Q: The target is a DUF1858 domain-containing protein from Acidobacteriota, or possibly one domain of it.

Target sequence: MEITPQTRIGDLLDAHPGLEDTLVAAAPAFAKLRNPVLRATVARFATLAHAAQVSGVPLPELMGILRGALGLDAEACPAAGGPVDVAEAWPDWVREDTAGLCLDATELLAQGEHPWAPIQAFLTTSAPGATVILVSDFVPAPLLDRAQARGWLAACARKGDRYGTALRRP

Starting minibinder sequence: SRRELYREILRLLREAMREARAEGDREAFDALRGFYEFVKGEGEDFDLEDIKFIMYILFINLAPTPAFTQLYRKVKAA

Computed backbone of the complex, before any changes:
């Protein structure tokens, strides 16, 4: 199994049960995943990036600890396979200087708002070609999936220590 | 009160499950059902920090619905 920031903790622990103690030692907040109900539900969605964020452990450090426990090179991550590809650079259709809406997921979540609602509202009421840029601390894979299901263009790229997600209704 | 919060959490979870089903979002429905069963199993003595943790993970990973968004806000403010 490939170990990436988007690897779900449930999948990781199913493939490598011995990592549970290592994960809890590195990120004690995850000790509650020993609860069978939470293991069956929350662990299906929680990623290694979420573990780092919730626990305050820097993501590279958490990745190194887990990969080290498995005998893997902490920096060697094949390009193929992960549930979501994060680009090094925006594809050509992304024009940040002409985005019709720019959002910050951290600010929205702090206000009790889910980013999908303003994205959907804007893109469905705007002219085709309008673009939204969402900045976030995590890869918003479900937003990418929802956009693609609607036939919208979607891309996620690294923006320093954060992520940028561009969505456009063609 | 704790009892009122507990009842409201369960009510909003049921409503969010109905919304997810109506949208055909099986992944969201299954996750919300698991969360509902967890809260029921905990009873009125539930650990609020556990609920907040689960809410955050699910909220950022599932399609939002009106009821689930209300639940997120209520738990966050508690």
């Amino acid at each position: 199994m490939e170990i990436t920031p988007q690897t779900r903790i449930g999948d990781l622990l199913d493939a490598h049960p011995g990592l549970e103690d290592t994960l809890v030692a590195a990120a004690p907040a995850f000790a509650k995943l020993r609860n069978p109900v939470l293991r069956a539900t929350v662990a299906r969605f929680a990623t290694l990036a979420h573990a780092a964020q919730v626990s305050g452990v820097p993501l590279p450090e958490l990745m190194g600890i887990l990969r080290g426990a498995l005998g893997l090179d902490a920096e060697a991550c094949p390009a193929a396979g992960g549930p979501v590809d994060v680009a090094e650079a925006w594809p050509d259709w992304v024009r940040e200087d002409t985005a019709g809406l720019c959002l910050d997921a951290t600010e929205l979540l702090a206000q009790g708002e889910h980013p999908w609602a303003p994205i959907q509202a804007f893109l469905t009421t705007s002219a085709p070609g309008a673009t939204v840029i969402l900045v976030s601390d995590f890869v918003p894979a479900p937003l990418l999936d929802r956009a693609q299901a609607r036939g919208w263009l979607a891309a996620c790229a690294r923006k320093g220590d954060r992520y940028g997600t561009a969505l456009r209704r063609p | 009160s704790r009892r009122e919060l507990y009842r409201e959490i369960l009510r909003l979870l049921r409503e969010a499950m109905r919304e997810a089903r109506a949208e055909g979002d099986r992944e969201a429905f299954d996750a919300l059902r698991g969360f509902y069963e967890f809260v029921k199993g905990e009873g009125e003595d539930f650990d609020l920090e556990d609920i907040k943790f689960i809410m955050y993970i699910l909220f950022i990973n599932l399609a939002p619905t009106p009821a689930f968004t209300q639940l997120y806000r209520k738990v966050k403010a508690a």

A: The structures are computed, so every effect on binding is a prediction, not a measurement.

Q: Round 1 is Y56W in the binder's third helix, where the tyrosine hydrogen-bonds to target Q53. Would that be a predicted upgrade for binding?

A: No, more of a wash. The tryptophan lies against target H50, Q53 and V54 but gives up the hydrogen bond, and the two effects may cancel. The starting design remains the incumbent, the best so far.

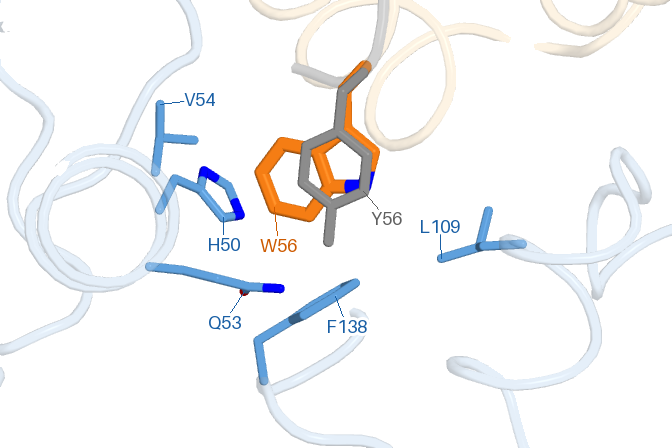
Y56W near target H50, Q53 and V54, with the old side chain gray, the new one orange and target residues blue. In every panel, a dashed line is a polar contact in that particular model; some don't hold up in repeat predictions, and the text doesn't count them.

Q: Round 2 is F38Y+F59Y. Binder F38, in helix 2, touches target N35 and L38. Binder F59, in helix 3, meets target L109, E113 and H114, with a backbone hydrogen bond to H114. What is the expected affinity change?

A: None to speak of, so neither is kept. Y38 has the same neighbors. Y59 trades its E113 contact for a hydrogen bond to the target's G112 backbone, while binder Y56 loses its bond to Q53. Polar gains and losses may balance.

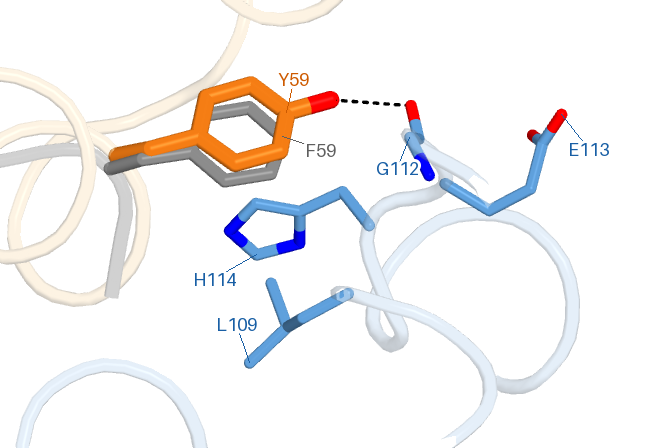
F59Y with target L109, G112, E113 and H114.

Q: Round 3 is K76R in binder helix 4, where the lysine rests against target A110. True or false: this variant is predicted to bind less tightly than the incumbent.

A: False; predicted binding is roughly equal, and the incumbent stays. Arginine hydrogen-bonds to the backbone of target L109 and A110 and reaches Q111. Such bonds may do little more than replace bonds to water.

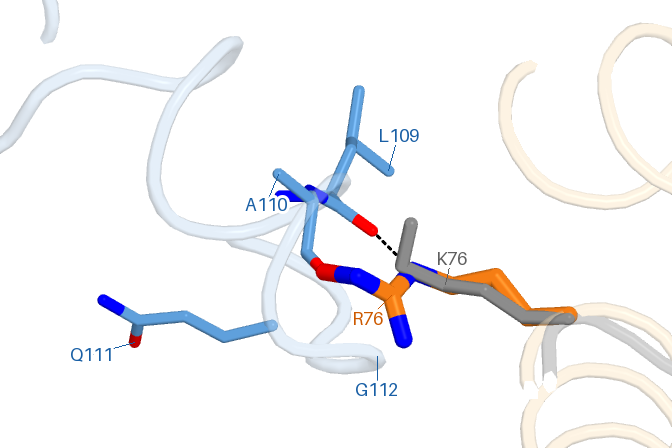
K76R beside target L109, A110, Q111 and G112.

Q: Round 4 is Y72K, also in helix 4. The tyrosine hydrogen-bonds to the backbone of target L109 and sits against G112. Would the swap be a predicted upgrade?

A: No, a downgrade, and it is dropped. The lysine cannot be placed reliably, so the explanation is tentative: a flexible, charged chain probably substitutes poorly for a rigid ring holding its hydroxyl against the target's backbone.

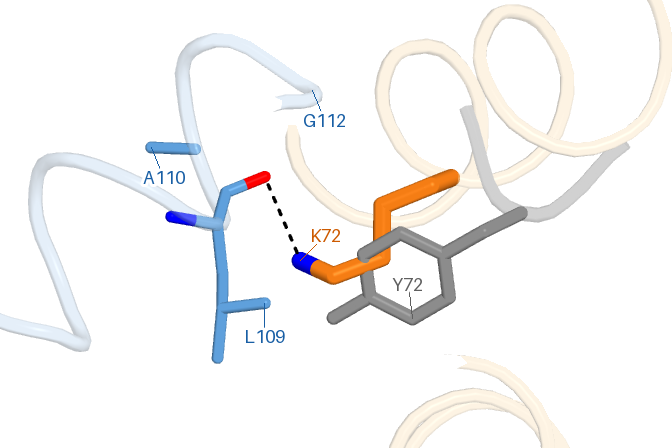
Y72K near target L109, A110 and G112.

Q: Round 5 is A63F, in the binder loop after helix 3. The alanine only grazes target R146. What is the expected affinity change?

A: An increase, making this the new incumbent. Phenylalanine settles against target W116, P142 and R146, and binder L62 gains a backbone hydrogen bond to target H114. The ring probably covers a largely nonpolar patch that alanine is too small to fill.

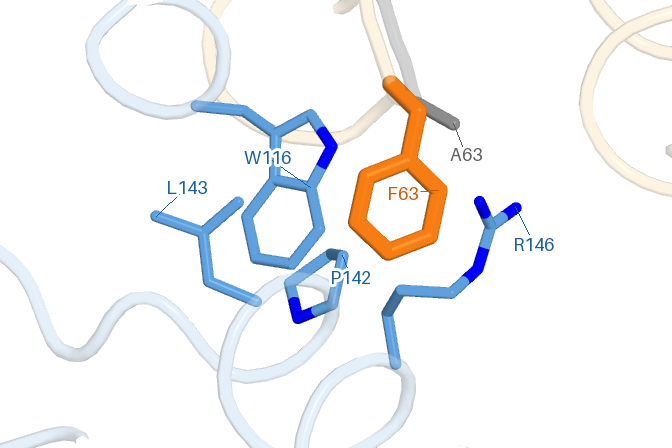
A63F with target W116, P142, L143 and R146.

Q: Round 6 is E49K in binder helix 3. The glutamate has no lasting contact with the target. True or false: predicted binding is weaker than the incumbent's.

A: False; it is roughly equal, and E49 stays. Lysine finds no steady partner either, which may be why reversing the charge matters so little.

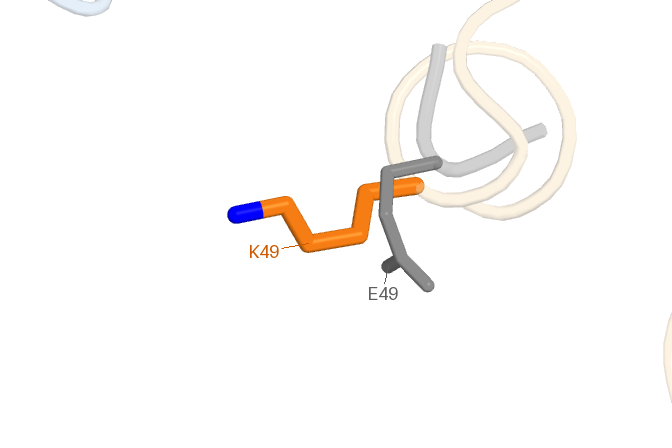
E49K, with no target residue close enough to be drawn.

Q: Round 7 is E49L+K76Y, changing that same glutamate and the binder lysine that touches target A110. Would the pair be a predicted upgrade?

A: No, a downgrade, so both are discarded. Neither new side chain engages the target consistently, and binder L62 loses its backbone bond to target H114. Losing the A110 contact may contribute, but neither mutation is tested alone.

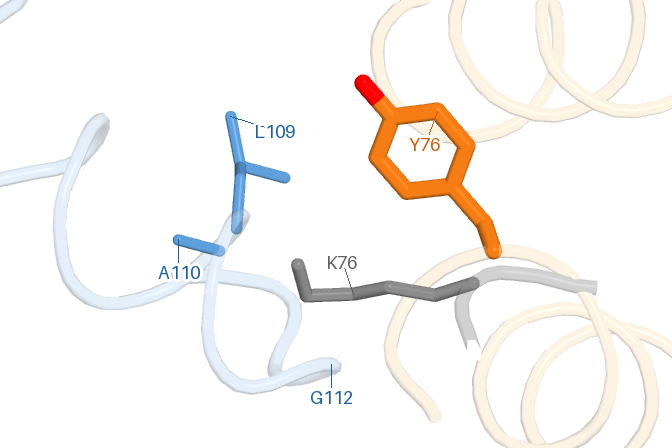
K76Y near target L109, A110 and G112.

Q: Round 8 is R73K in binder helix 4. The arginine leans on target G112 and hydrogen-bonds to its backbone. What is the expected affinity change?

A: A decrease, so R73 stays. Lysine still touches G112 and forms a salt bridge with target E113, but the backbone bond is gone. Positive charge alone seems insufficient; arginine's reach and extra hydrogen-bond donors probably matter.

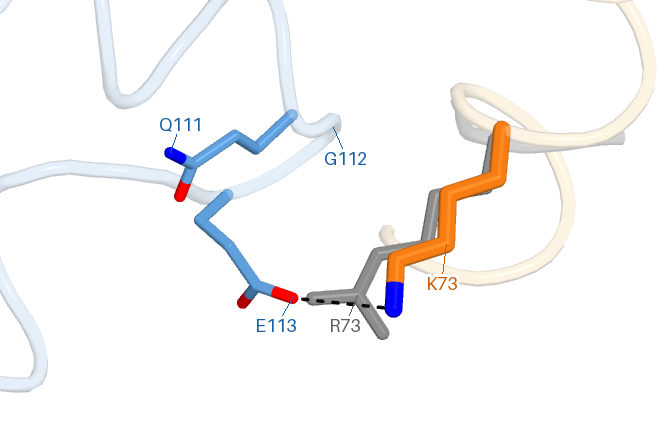
R73K with target Q111, G112 and E113.

Q: Round 9 returns to Y56W, now alongside F63. In this incumbent, binder Y56 merely brushes target L109. True or false: the variant is predicted to bind less tightly.

A: False; it is predicted to bind more tightly and becomes the incumbent. Tryptophan again covers target H50, Q53 and V54. This time the tyrosine has no hydrogen bond to surrender, which may explain why the same mutation now pays off.

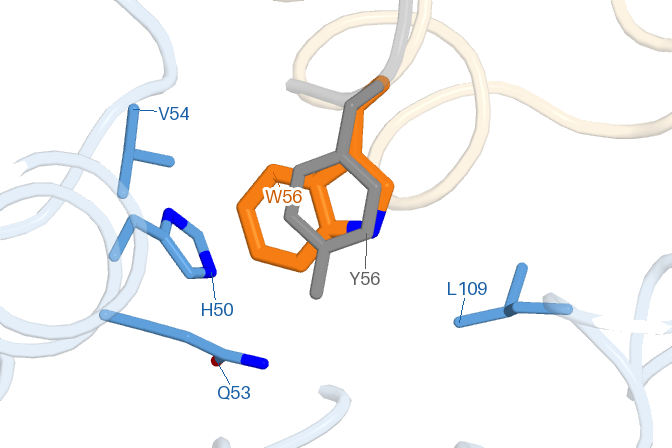
Y56W with target H50, Q53, V54 and L109.

Q: Round 10 is F53D+K76R. Binder F53, in helix 3, contacts target K32, V42 and V54, while binder K76 touches target A110. Would that be a predicted upgrade?

A: Yes, an upgrade, and both are carried forward. D53 forms a salt bridge with K32 and still touches V54, and R76 hydrogen-bonds to the A110 backbone. Binder W56 now reaches target F138, and binder I57 shifts from target H50 to V54. Charge pairing is a plausible reason, but the credit cannot be divided: K76R alone was neutral only in an earlier design.

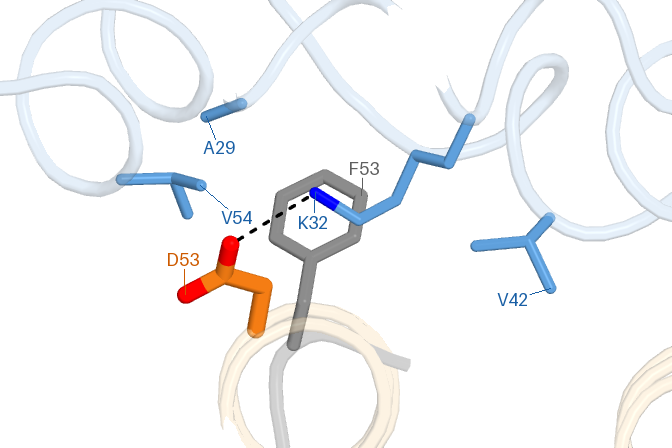
F53D among target A29, K32, V42 and V54.

Q: Round 11 is P64A in the binder loop. The proline nestles against target H114 and W116. What is the expected affinity change?

A: A large decrease, so P64 stays. Alanine keeps only H114, and binder F63 loses touch with target W116 and L143. Proline restricts the backbone, so it probably holds its neighbor's ring in position as well as supplying its own contact.

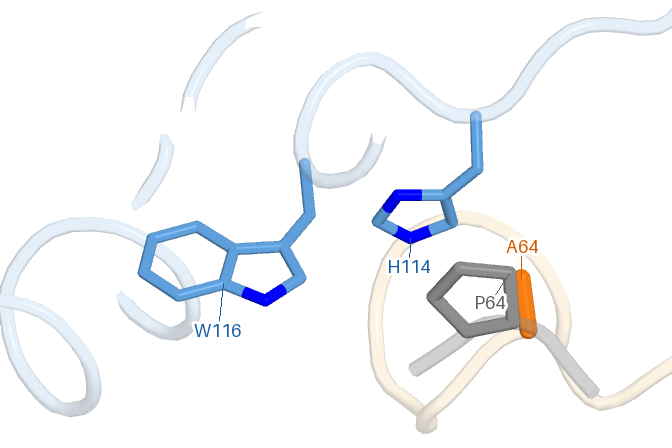
P64A beside target H114 and W116.

Q: Round 12 is F63P. The binder's phenylalanine currently touches target W116, P142, L143 and R146. True or false: this variant is predicted to bind less tightly.

A: True, and it is set aside. Proline scarcely reaches R146. Binder L62 loses its bond to target H114 and binder P64 leaves W116, though binder R76 picks up target G112. Removing the ring likely uncovers the patch and unsettles the loop.

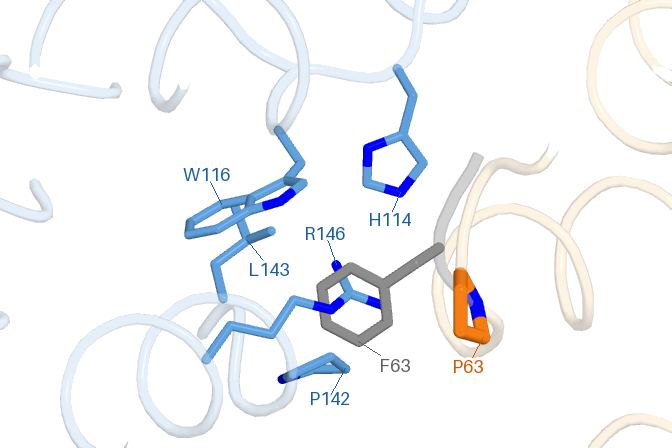
F63P with target H114, W116, P142, L143 and R146.

Q: Round 13 is F59H+F63Y. Binder F59 lies along target L109, E113 and H114, bonding to H114 through its backbone, and F63 occupies the patch around target W116. Would that be a predicted upgrade?

A: No, a large downgrade, and neither is kept. H59 retains its contacts and adds a hydrogen bond to the E113 backbone. Y63 hydrogen-bonds to target R150 and keeps W116 and R146, but leaves P142 and L143. Binder L62's bond to H114 also goes. The new polar bonds apparently cannot make up for poorer nonpolar packing.

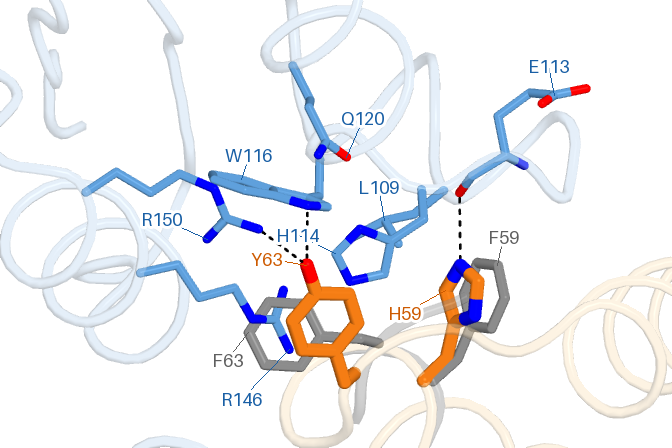
F59H+F63Y with target L109, E113, H114, W116, R146 and R150.

Q: Round 14 is F63Y alone, adding a hydroxyl to the binder ring that meets target W116, P142, L143 and R146. What is the expected affinity change?

A: A decrease, so F63 stays. Tyrosine again loses P142 and L143, and binder L62's backbone bond moves from target H114 to R146. The hydroxyl may push the ring out of its seat. The milder loss suggests that F59H added harm in round 13.

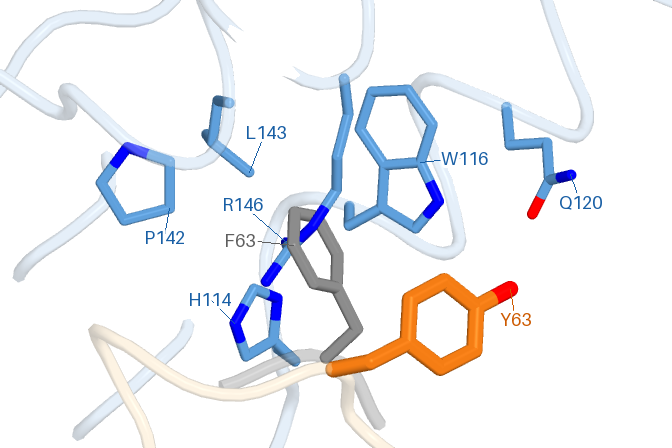
F63Y near target H114, W116, P142, L143 and R146.

Q: Round 15 is F63L, putting a nonaromatic side chain in place of the binder ring on that same patch. True or false: predicted binding is weaker than the incumbent's.

A: True, and the incumbent stands. Leucine touches target W116 and R146 but misses P142 and L143, although binder N61 now meets P142. Hydrophobicity alone seems inadequate without phenylalanine's size and flat shape.

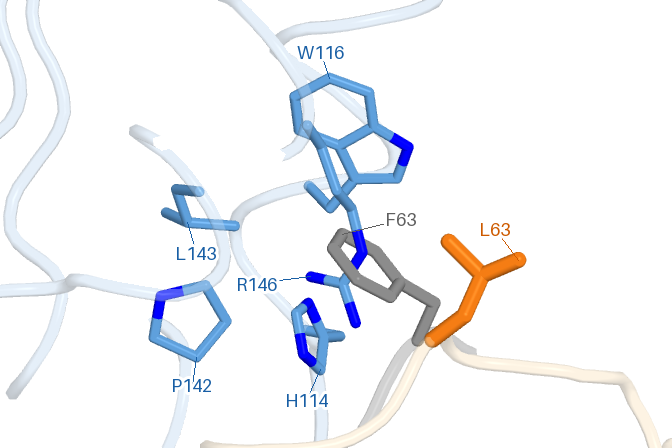
F63L near target H114, W116, P142, L143 and R146.

Q: Round 16 is I60V in binder helix 3, where the isoleucine fits against target H50, L109 and F138. Would that be a predicted upgrade?

A: Yes, an upgrade, and it becomes the incumbent. Valine touches the same residues, so the contacts do not explain the gain. The smaller side chain may simply fit with less crowding.

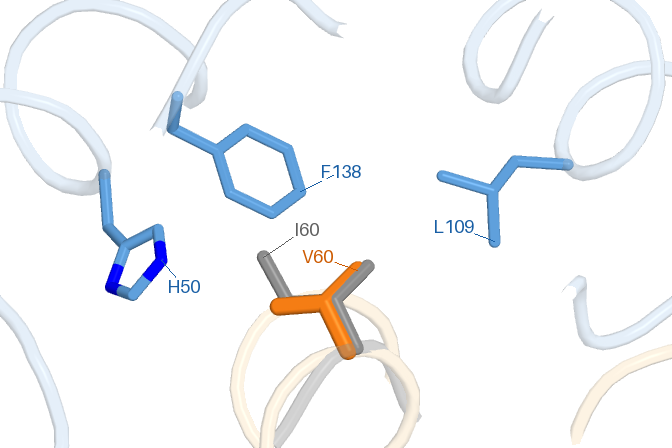
I60V with target H50, L109 and F138.

Q: Round 17 is D53V+F63E. Binder D53 forms a salt bridge with target K32 and touches V54, and binder F63 covers target W116, P142, L143 and R146. What is the expected affinity change?

A: A large decrease, so both are rejected. V53 keeps its neighbors but cannot form the salt bridge. E63 pairs with target R146 and R150 but abandons the nonpolar patch. The backbones of binder N61 and L62 bond to R146, while L62 releases H114, and binder I54 and I57 lose K32 and V54, respectively. The new charge pairs probably cannot replace the buried ring, though either mutation may contribute.

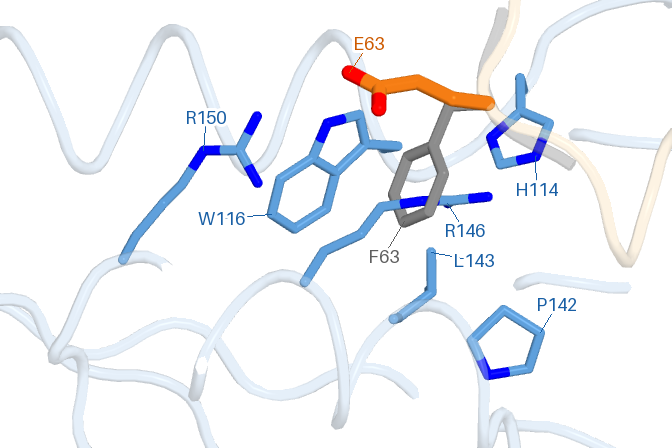
F63E with target H114, W116, P142, L143, R146 and R150.

Q: Which design comes out best overall?

A: The round 16 incumbent, carrying F53D+Y56W+I60V+A63F+K76R. It is predicted to bind far better than the start, with a confidently modeled interface.

Final sequence: SRRELYREILRLLREAMREARAEGDREAFDALRGFYEFVKGEGEDFDLEDIKDIMWILFVNLFPTPAFTQLYRKVRAA

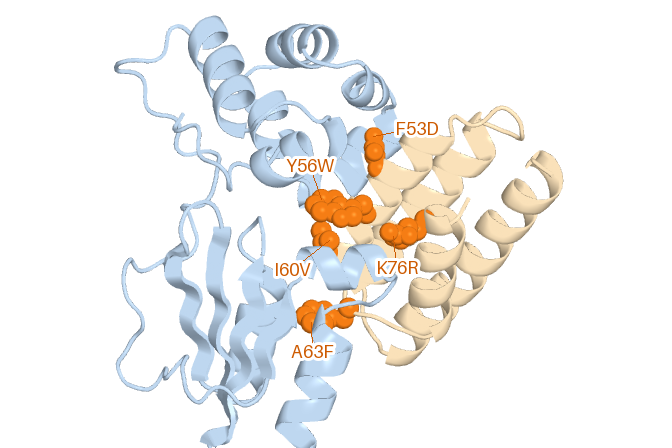
The final complex, with the target pale blue, the binder pale orange and side chains that differ from the start as orange spheres.

Q: What does this target want from a binder?

A: The predictions favor a well-shaped nonpolar loop: phenylalanine at binder position 63 against target W116, P142, L143 and R146, with proline at 64 beside H114 and W116.

Along helix 3, they favor tryptophan at 56 over target H50, Q53 and V54, at least with F63 present, and a compact valine at 60 against H50, L109 and F138. Position 59 suits phenylalanine, with tyrosine apparently tolerated. Binder D50 and D53 pair with target K32, though D53's benefit appears only together with R76. Binder I54, I57 and L58 add nonpolar contacts but are untested.

In helix 4, they favor tyrosine at 72 and arginine at 73, which hydrogen-bond to the backbone of target L109 and G112. Arginine at 76 does likewise at A110, with less certain benefit.

They argue against removing P64, putting lysine at 72 or 73, and using smaller or more polar residues at 63, even ones that gain hydrogen bonds or salt bridges.